Fitting a nanobody to an XRE family transcriptional regulator

The site on this XRE family transcriptional regulator poses a problem of mixed chemistry. Its helices and loops set charged side chains close beside aromatic and aliphatic ones, so a binder has to cover greasy surface without leaving nearby charges and backbone groups short of partners. The binder here is a nanobody, numbered sequentially along its chain rather than by an antibody scheme. All structures and binding outcomes below are computed predictions, and none comes from an assay.

Target sequence: MLTSIGRFLRKLRIDNGEILKDMAEALGVSSAFLSAVENGKKKMPEGWIEKLKSIYSFTAEQAEELQAAVIDTNDAVELNLQNATPGNRALAISFAREFDSLDDETSKKIFEILKRRKGD

Starting nanobody: QVQLVESGGGLVQAGGSLRLSCAASGFTLGPRSVWWYRQAPGKEREWVAAIYTRSGRTWYADSVKGRFTISRDNAKNTVYLQMNSLKPEDTAVYYCNVEDEDPNGNLNDYWGQGTQVTVSA

In silico complex, binder last:
């Protein structure tokens, strides 16, 4: 089953008239390694973003699509704190620290608070 | 001890030629892609060329197509970048890079220390 990264890479290959082996050769890995990355069995190496962008001459849209696919596949998000208030910065750090230990009840309450803000 | 070592850089006049080498020790370049990058002072690193060492398939950045040729000598565990019709804009430190898949399926990223190419007008 393909991840979001796998779907992006497959589309990229199709658009360039390539098969799995062609991309694997360009990246310098076995087809098995590339397939494992596409199916979420191995994490995509960070250096591949630049290599793929270089070989396939990414548009700005393709670069954004790959970035989003990586976030979706890795089940991770980044919060940009550059413009955060001191309170929001402290909240973000505390949330990141405690996230794995949140129980379902607490998570639901946080969701409700965020939804209510939008509805008010 | 795994190493990549670039060599063959130097000073050359515009229109001249240089041949860079990327020699690997501690691992085999066969079924690997070797990538050449360059970086001029104050600029971002720029991809130049790549070769898949088993088949010899090559890829080139548009800025160097027709002037640069990447090749390999698998017996010497070495990849070459032949640079012809050099321009002052080609002045940079040139790096080779390999991602090496070990027998356990782990991917290791290796870079050389770089070799300086200076092209005078």
């Amino acid at each position: 089953m393909l991840t979001s990264i796998g779907r992006f890479l497959r589309k990229l290959r199709i658009d360039n008239g390539e098969i799995l082996k062609d991309m694997a050769e360009a990246l310098g890995v076995s087809s098995a390694f590339l397939s494992a990355v596409e199916n979420g069995k191995k994490k995509m190496p960070e250096g591949w973003i630049e290599k793929l962008k270089s070989i396939y001459s990414f548009t700005a849209e393709q670069a954004e699509e790959l970035q989003a696919a990586v976030i979706d596949t890795n089940d991770a998000v980044e919060l940009n704190l550059q413009n955060a208030t001191p309170g929001n910065r402290a909240l973000a750090i505390s949330f990141a620290r405690e996230f794995d230990s949140l129980d379902d009840e607490t998570s639901k309450k946080i969701f409700e608070i965020l939804k209510r803000r939008k509805g008010d | 001890q795994v190493q990549l070592v670039e060599s063959g850089g130097g000073l050359v006049q515009a229109g001249g030629s240089l041949r860079l080498s990327c020699a690997a020790s501690g691992f085999t370049l066969g079924p690997r892609s070797v990538w050449w990058y360059r970086q001029a002072p104050g600029k971002e690193r720029e991809w130049v060329a790549a070769i898949y060492t088993r088949s010899g398939r090559t890829w080139y950045a548009d800025s160097v197509k027709g002037r640069f040729t990447i090749s390999r000598d698998n017996a010497k565990n070495t990849v070459y970048l032949q640079m012809n019709s050099l321009k002052p804009e080609d002045t940079a430190v040139y790096y080779c890079n390999v991602e090496d898949e070990d027998p356990n399926g782990n991917l290791n990223d290796y870079w050389g220390q770089g070799t300086q190419v200076t092209v005078s007008a």

In the starting model, S33 of the binder's CDR1 hydrogen bonds to the backbone of target E25 and A26, while binder W35 rests against target K51 and I55. Framework W47 lies on target S54. In CDR2, Y52 meets target E25, R57 pairs with target E18, and W59 covers target A26 and I55. CDR3 brings N97 and E99 to target K51, E101 to target S30 and F33, G105 to target K42, and L107 to target V29, F33 and P45. Every change is made in the binder, and each mutant is compared with the reference, meaning the best design so far.

The predicted verdict on E99→R is reduced binding. In the reference, this CDR3 glutamate forms a salt bridge with target K51. Arginine reverses the charge, and the mutant cannot be placed reliably on the target. A likely reason is that an attraction to the lysine has become a repulsion. The starting design remains the reference.

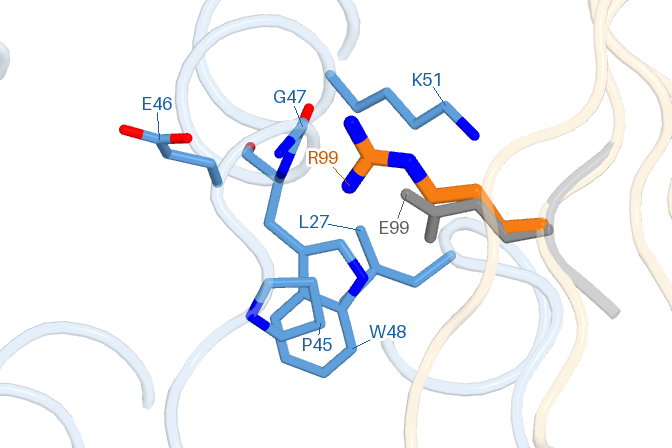
E99→R, laid onto the reference pose near target W48 and K51, with the old side chain gray, the new one orange and target residues blue. Throughout, dashed lines are the polar contacts of just the one model drawn; the text follows the consensus of the predictions, so the two can differ.

Following W35→M, the binder is expected to hold the target less tightly. The CDR1 tryptophan lies against K51 and I55 on a target helix, whereas the methionine mutant has no dependable binding geometry. Methionine is hydrophobic too, but it is narrow and flexible, and probably a poor substitute for a broad, rigid ring. W35 stays.

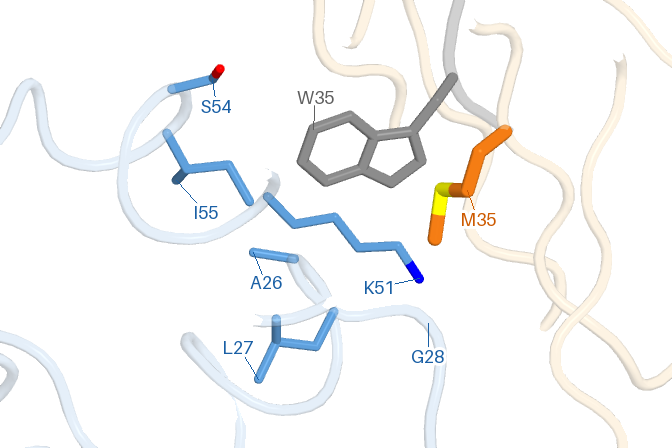
W35→M, with target A26, K51, S54 and I55.

E101→D weakens predicted binding. The CDR3 glutamate hydrogen bonds to the side chain and backbone of target S30 and leans on target F33. Aspartate keeps the charge but is shorter by a methylene, and the modelled complex becomes uncertain. This suggests that reach matters here, with the longer side chain needed to bring the carboxylate to the target loop. The change is dropped.

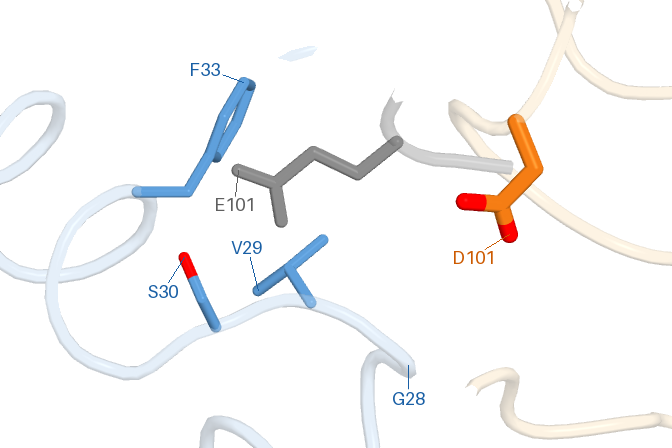
E101→D, laid onto the reference pose beside target S30 and F33.

Computed binding after S33→T + N97→G is weaker. In the reference, binder S33 hydrogen bonds to the backbone of target E25 and A26, and binder N97 to target K51. The mutant has no well-defined placement. Threonine retains a hydroxyl, while glycine removes the amide that meets the lysine and loosens the backbone. That makes N97→G the chemically likelier cause, but this mutant cannot separate the changes, and neither is kept.

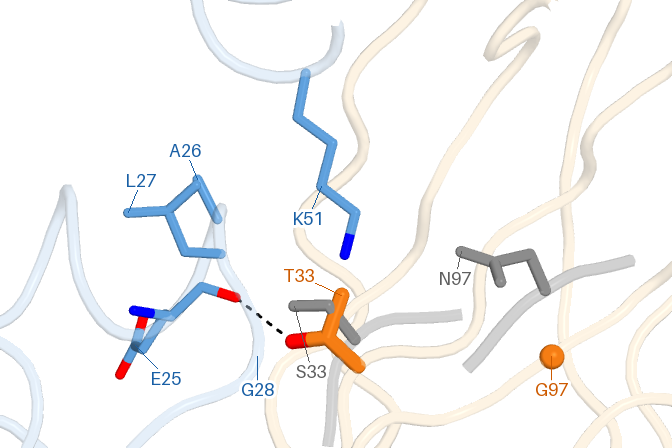
S33→T + N97→G, with target E25, A26 and K51.

The verdict on W35→S is a predicted loss of binding. Serine is far too small to replace the tryptophan's contact with target K51 and I55, and again no trustworthy arrangement emerges. Together with the methionine result, this hints that the position needs a large, flat surface. The reference is unchanged.

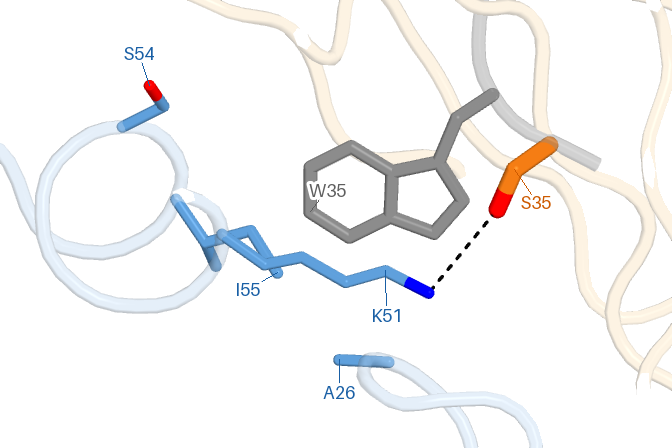
W35→S, with target K51, S54 and I55.

Following L107→V, the binder is predicted to bind about as tightly as the reference. The CDR3 leucine sits on the hydrophobic patch made by target V29, F33 and P45. Valine keeps F33 and P45 but no longer reaches V29, and the backbone hydrogen bond from binder G105 to target K42 also disappears. The patch seems to tolerate a smaller aliphatic group. With nothing gained overall, leucine stays.

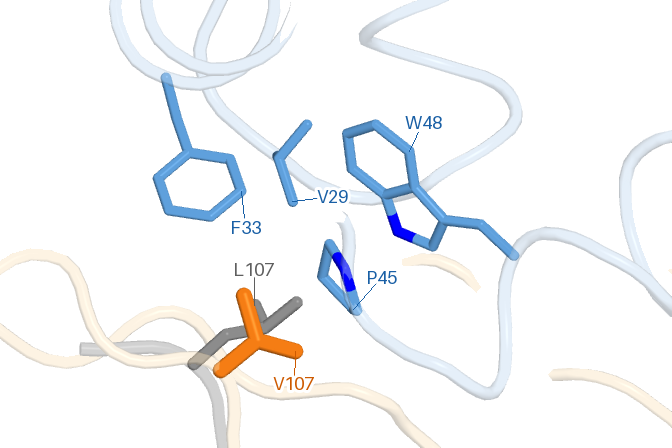
L107→V, with target V29, F33 and P45.

R32→S strengthens binding in the model. The CDR1 arginine makes no lasting contact with the target, and the serine only grazes target G28. Next door, however, binder S33 gains a hydrogen bond to the G28 backbone. Removing a long, charged side chain may let CDR1 settle more comfortably against this target loop, an indirect effect. This mutant becomes the reference.

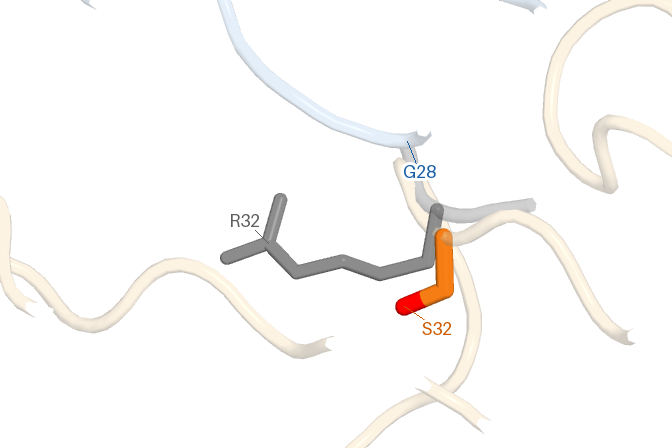
R32→S, with target G28.

Predicted binding after E99→Y is much stronger. In the current reference, the glutamate hydrogen bonds to target W48 as well as pairing with target K51. Tyrosine instead lays its ring against both residues, and binder framework Y37 gains a hydrogen bond to K51. The improvement comes despite the loss of the bond from binder S33 to target G28 and of a salt bridge between binder R57 and target D22.

A lysine offers a hydrocarbon stem as well as a charged tip. Covering that stem and the nearby tryptophan, while binder Y37 supplies a polar partner, is plausibly worth more than the original ion pair. The mutant, carrying S32 and Y99, is the new reference.

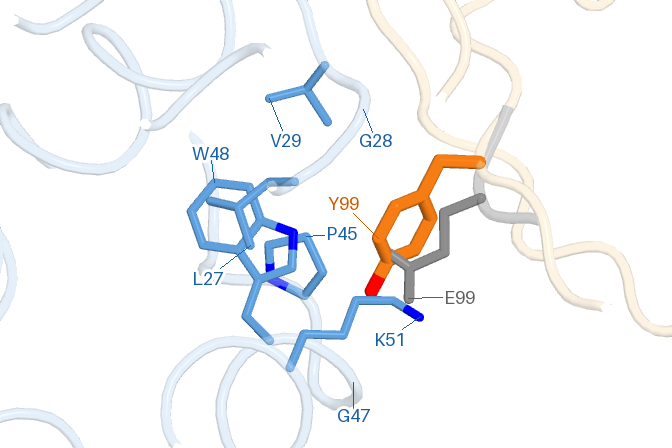
E99→Y, with target P45, W48 and K51.

The computed verdict on Y99→E + G105→L is greatly reduced binding. The tyrosine's contact with target W48 and K51 is given up, and a bulky leucine replaces a CDR3 glycine that only brushes target F33 and K42. The mutant finds no convincing position on the target. Since this reverses the previous gain, the return to glutamate could explain much of the drop, and the leucine's own effect is unknown. Both changes are discarded.

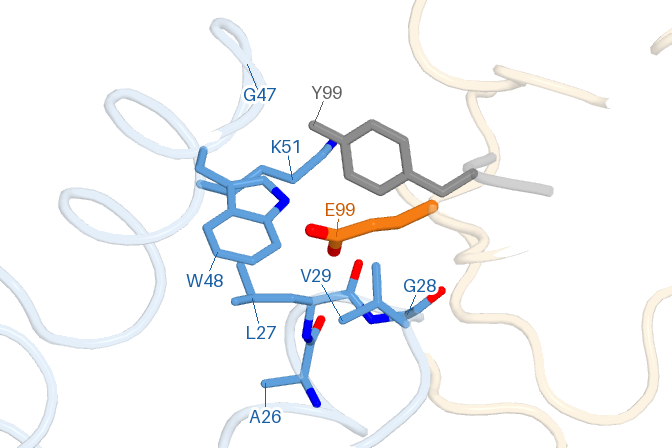
Y99→E, laid onto the reference pose near target W48 and K51.

Following L107→K, the binder is expected to bind far less tightly. Leucine covers target V29, F33 and P45, but lysine keeps no stable contact at all. Binder Y37 also loses its bond to target K51, and binder E101 its bond to the backbone of target S30. New contacts from binder S33 to target G28, R57 to target D22 and Y99 to target P45 do not compensate. Given that valine is tolerated, the trouble is probably the cost of burying a charge on a hydrophobic patch. L107 stays.

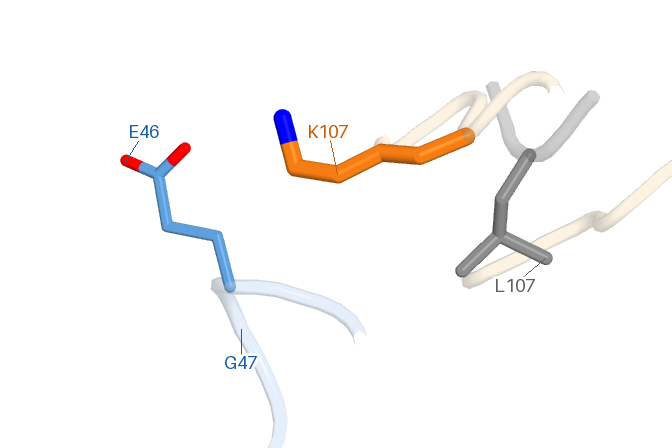
L107→K, with the reference binder laid onto the mutant's pose near target E46 and G47.

W35→Y leaves predicted binding essentially unchanged. Tyrosine still lies against target K51, gives up target I55, and hydrogen bonds to the backbone of target A26, L27 and G28. Binder R57 gains a bond to the backbone of target D22 and a salt bridge with target E25, which binder W59 now also touches. An aromatic ring thus appears to serve where methionine and serine do not, although the added polar contacts bring no net benefit. The reference keeps W35.

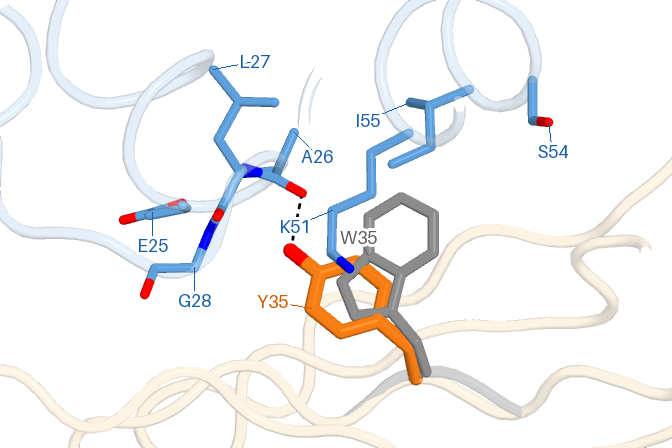
W35→Y, with target A26, L27, G28, K51 and I55.

Modelled binding after W35→E is much weaker. A glutamate might in principle pair with target K51, but the tryptophan's contact with K51 and I55 is forfeited and the binder's placement becomes unreliable. Losing the ring and putting a charge beside the isoleucine probably both count against it. The change is dropped.

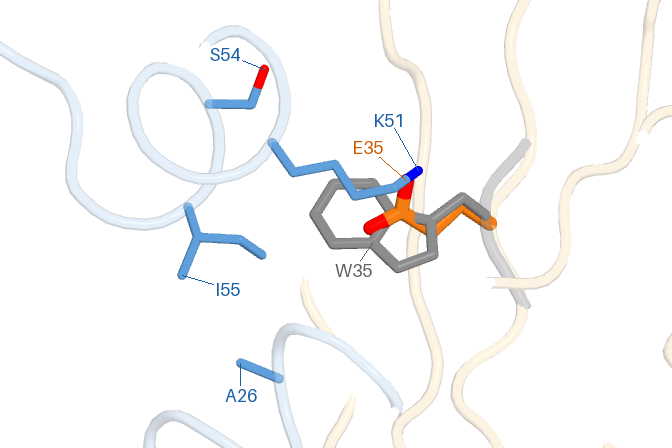
W35→E, with target K51, S54 and I55.

The predicted verdict on S33→G + Y99→W is sharply reduced binding. Glycine loses the serine's hydrogen bond to the backbone of target E25 and merely skims target G28. Tryptophan keeps target W48 and K51 and extends to target L27 and G47. Binder W35 trades target I55 for L27, binder Y52 reaches target G28, and binder R57 pairs with target D22. A wider spread of contacts need not mean a better fit. The missing hydroxyl, an oversized ring or both could be responsible, and neither change is kept.

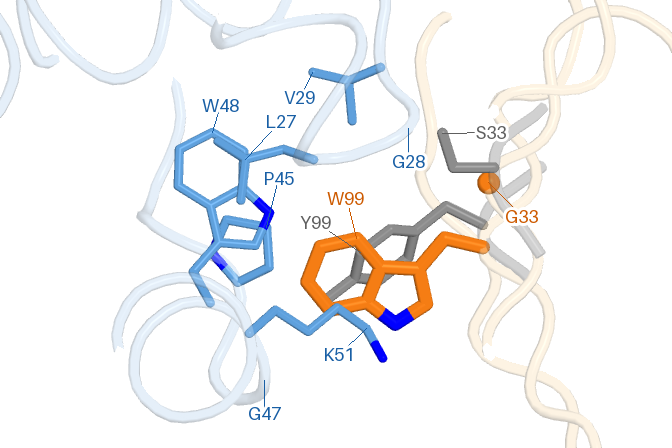
S33→G + Y99→W, with target L27, G28, G47, W48 and K51.

Following L29→F + S33→T, the binder is predicted to bind more tightly. Neither leucine nor phenylalanine at binder position 29 stays in touch with the target, and threonine preserves the serine's hydrogen bond to the backbone of target E25. The new contacts are in CDR2, where R57 bonds to the backbone of target D22 and pairs with target E25. Those also appear with W35→Y, without benefit, so the contacts do not fully explain the gain. CDR1 may be better organized, but neither change can be credited alone. Both enter the reference.

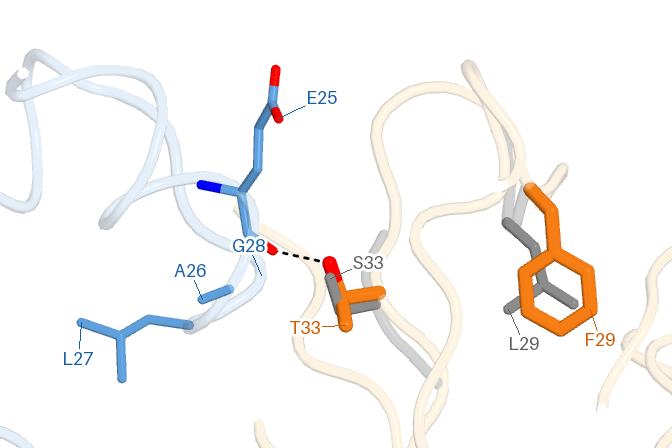
L29→F + S33→T, with target E25, A26, L27 and G28.

S32→R + N108→K weakens computed binding. Neither position, in CDR1 and CDR3 respectively, makes a persistent target contact before or after. Binder W35 picks up target L27, while binder G105 loses its backbone bond to target K42. The decline agrees with the earlier benefit of removing R32, but the lysine may contribute, and the contacts offer little explanation. The reference stands.

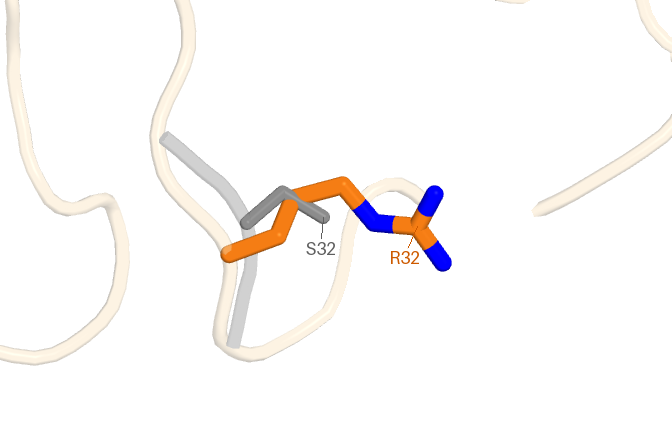
S32→R, with no target residue close enough to be drawn.

The best design overall carries L29→F + R32→S + S33→T + E99→Y. It is predicted to bind far better than the starting nanobody, and its interface is modelled with confidence.

Final nanobody: QVQLVESGGGLVQAGGSLRLSCAASGFTFGPSTVWWYRQAPGKEREWVAAIYTRSGRTWYADSVKGRFTISRDNAKNTVYLQMNSLKPEDTAVYYCNVYDEDPNGNLNDYWGQGTQVTVSA

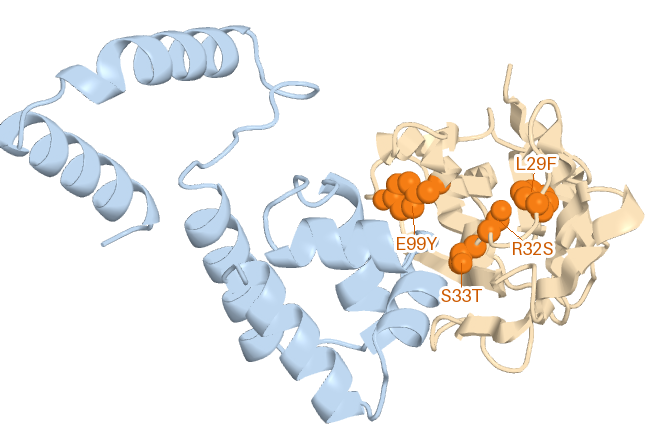
The final complex, with the target pale blue, the binder pale orange and side chains that differ from the start as orange spheres.

The predictions favor a binder that meets target K51 with aromatic surface and neutral hydrogen bonding groups. That means tryptophan or tyrosine at binder position 35, tyrosine at 99 against target W48, and Y37 and N97 as the lysine's polar partners. They also favor a full-length glutamate at 101 for target S30 and an aliphatic residue, leucine or valine, at 107 for target F33 and P45. In CDR1 they prefer serine to arginine at 32, and the best design pairs F29 with T33, which bonds to the backbone of target E25. Binder W47, Y52, R57 and W59 complete the modelled interface, though their alternatives are untested.

The same predictions argue against the non-aromatic residues tried at binder position 35, arginine at 99, aspartate at 101 and lysine at 107. Glycine at 33 or 97, tryptophan at 99, leucine at 105 and lysine at 108 appear only in unfavorable pairs, so their individual effects remain open.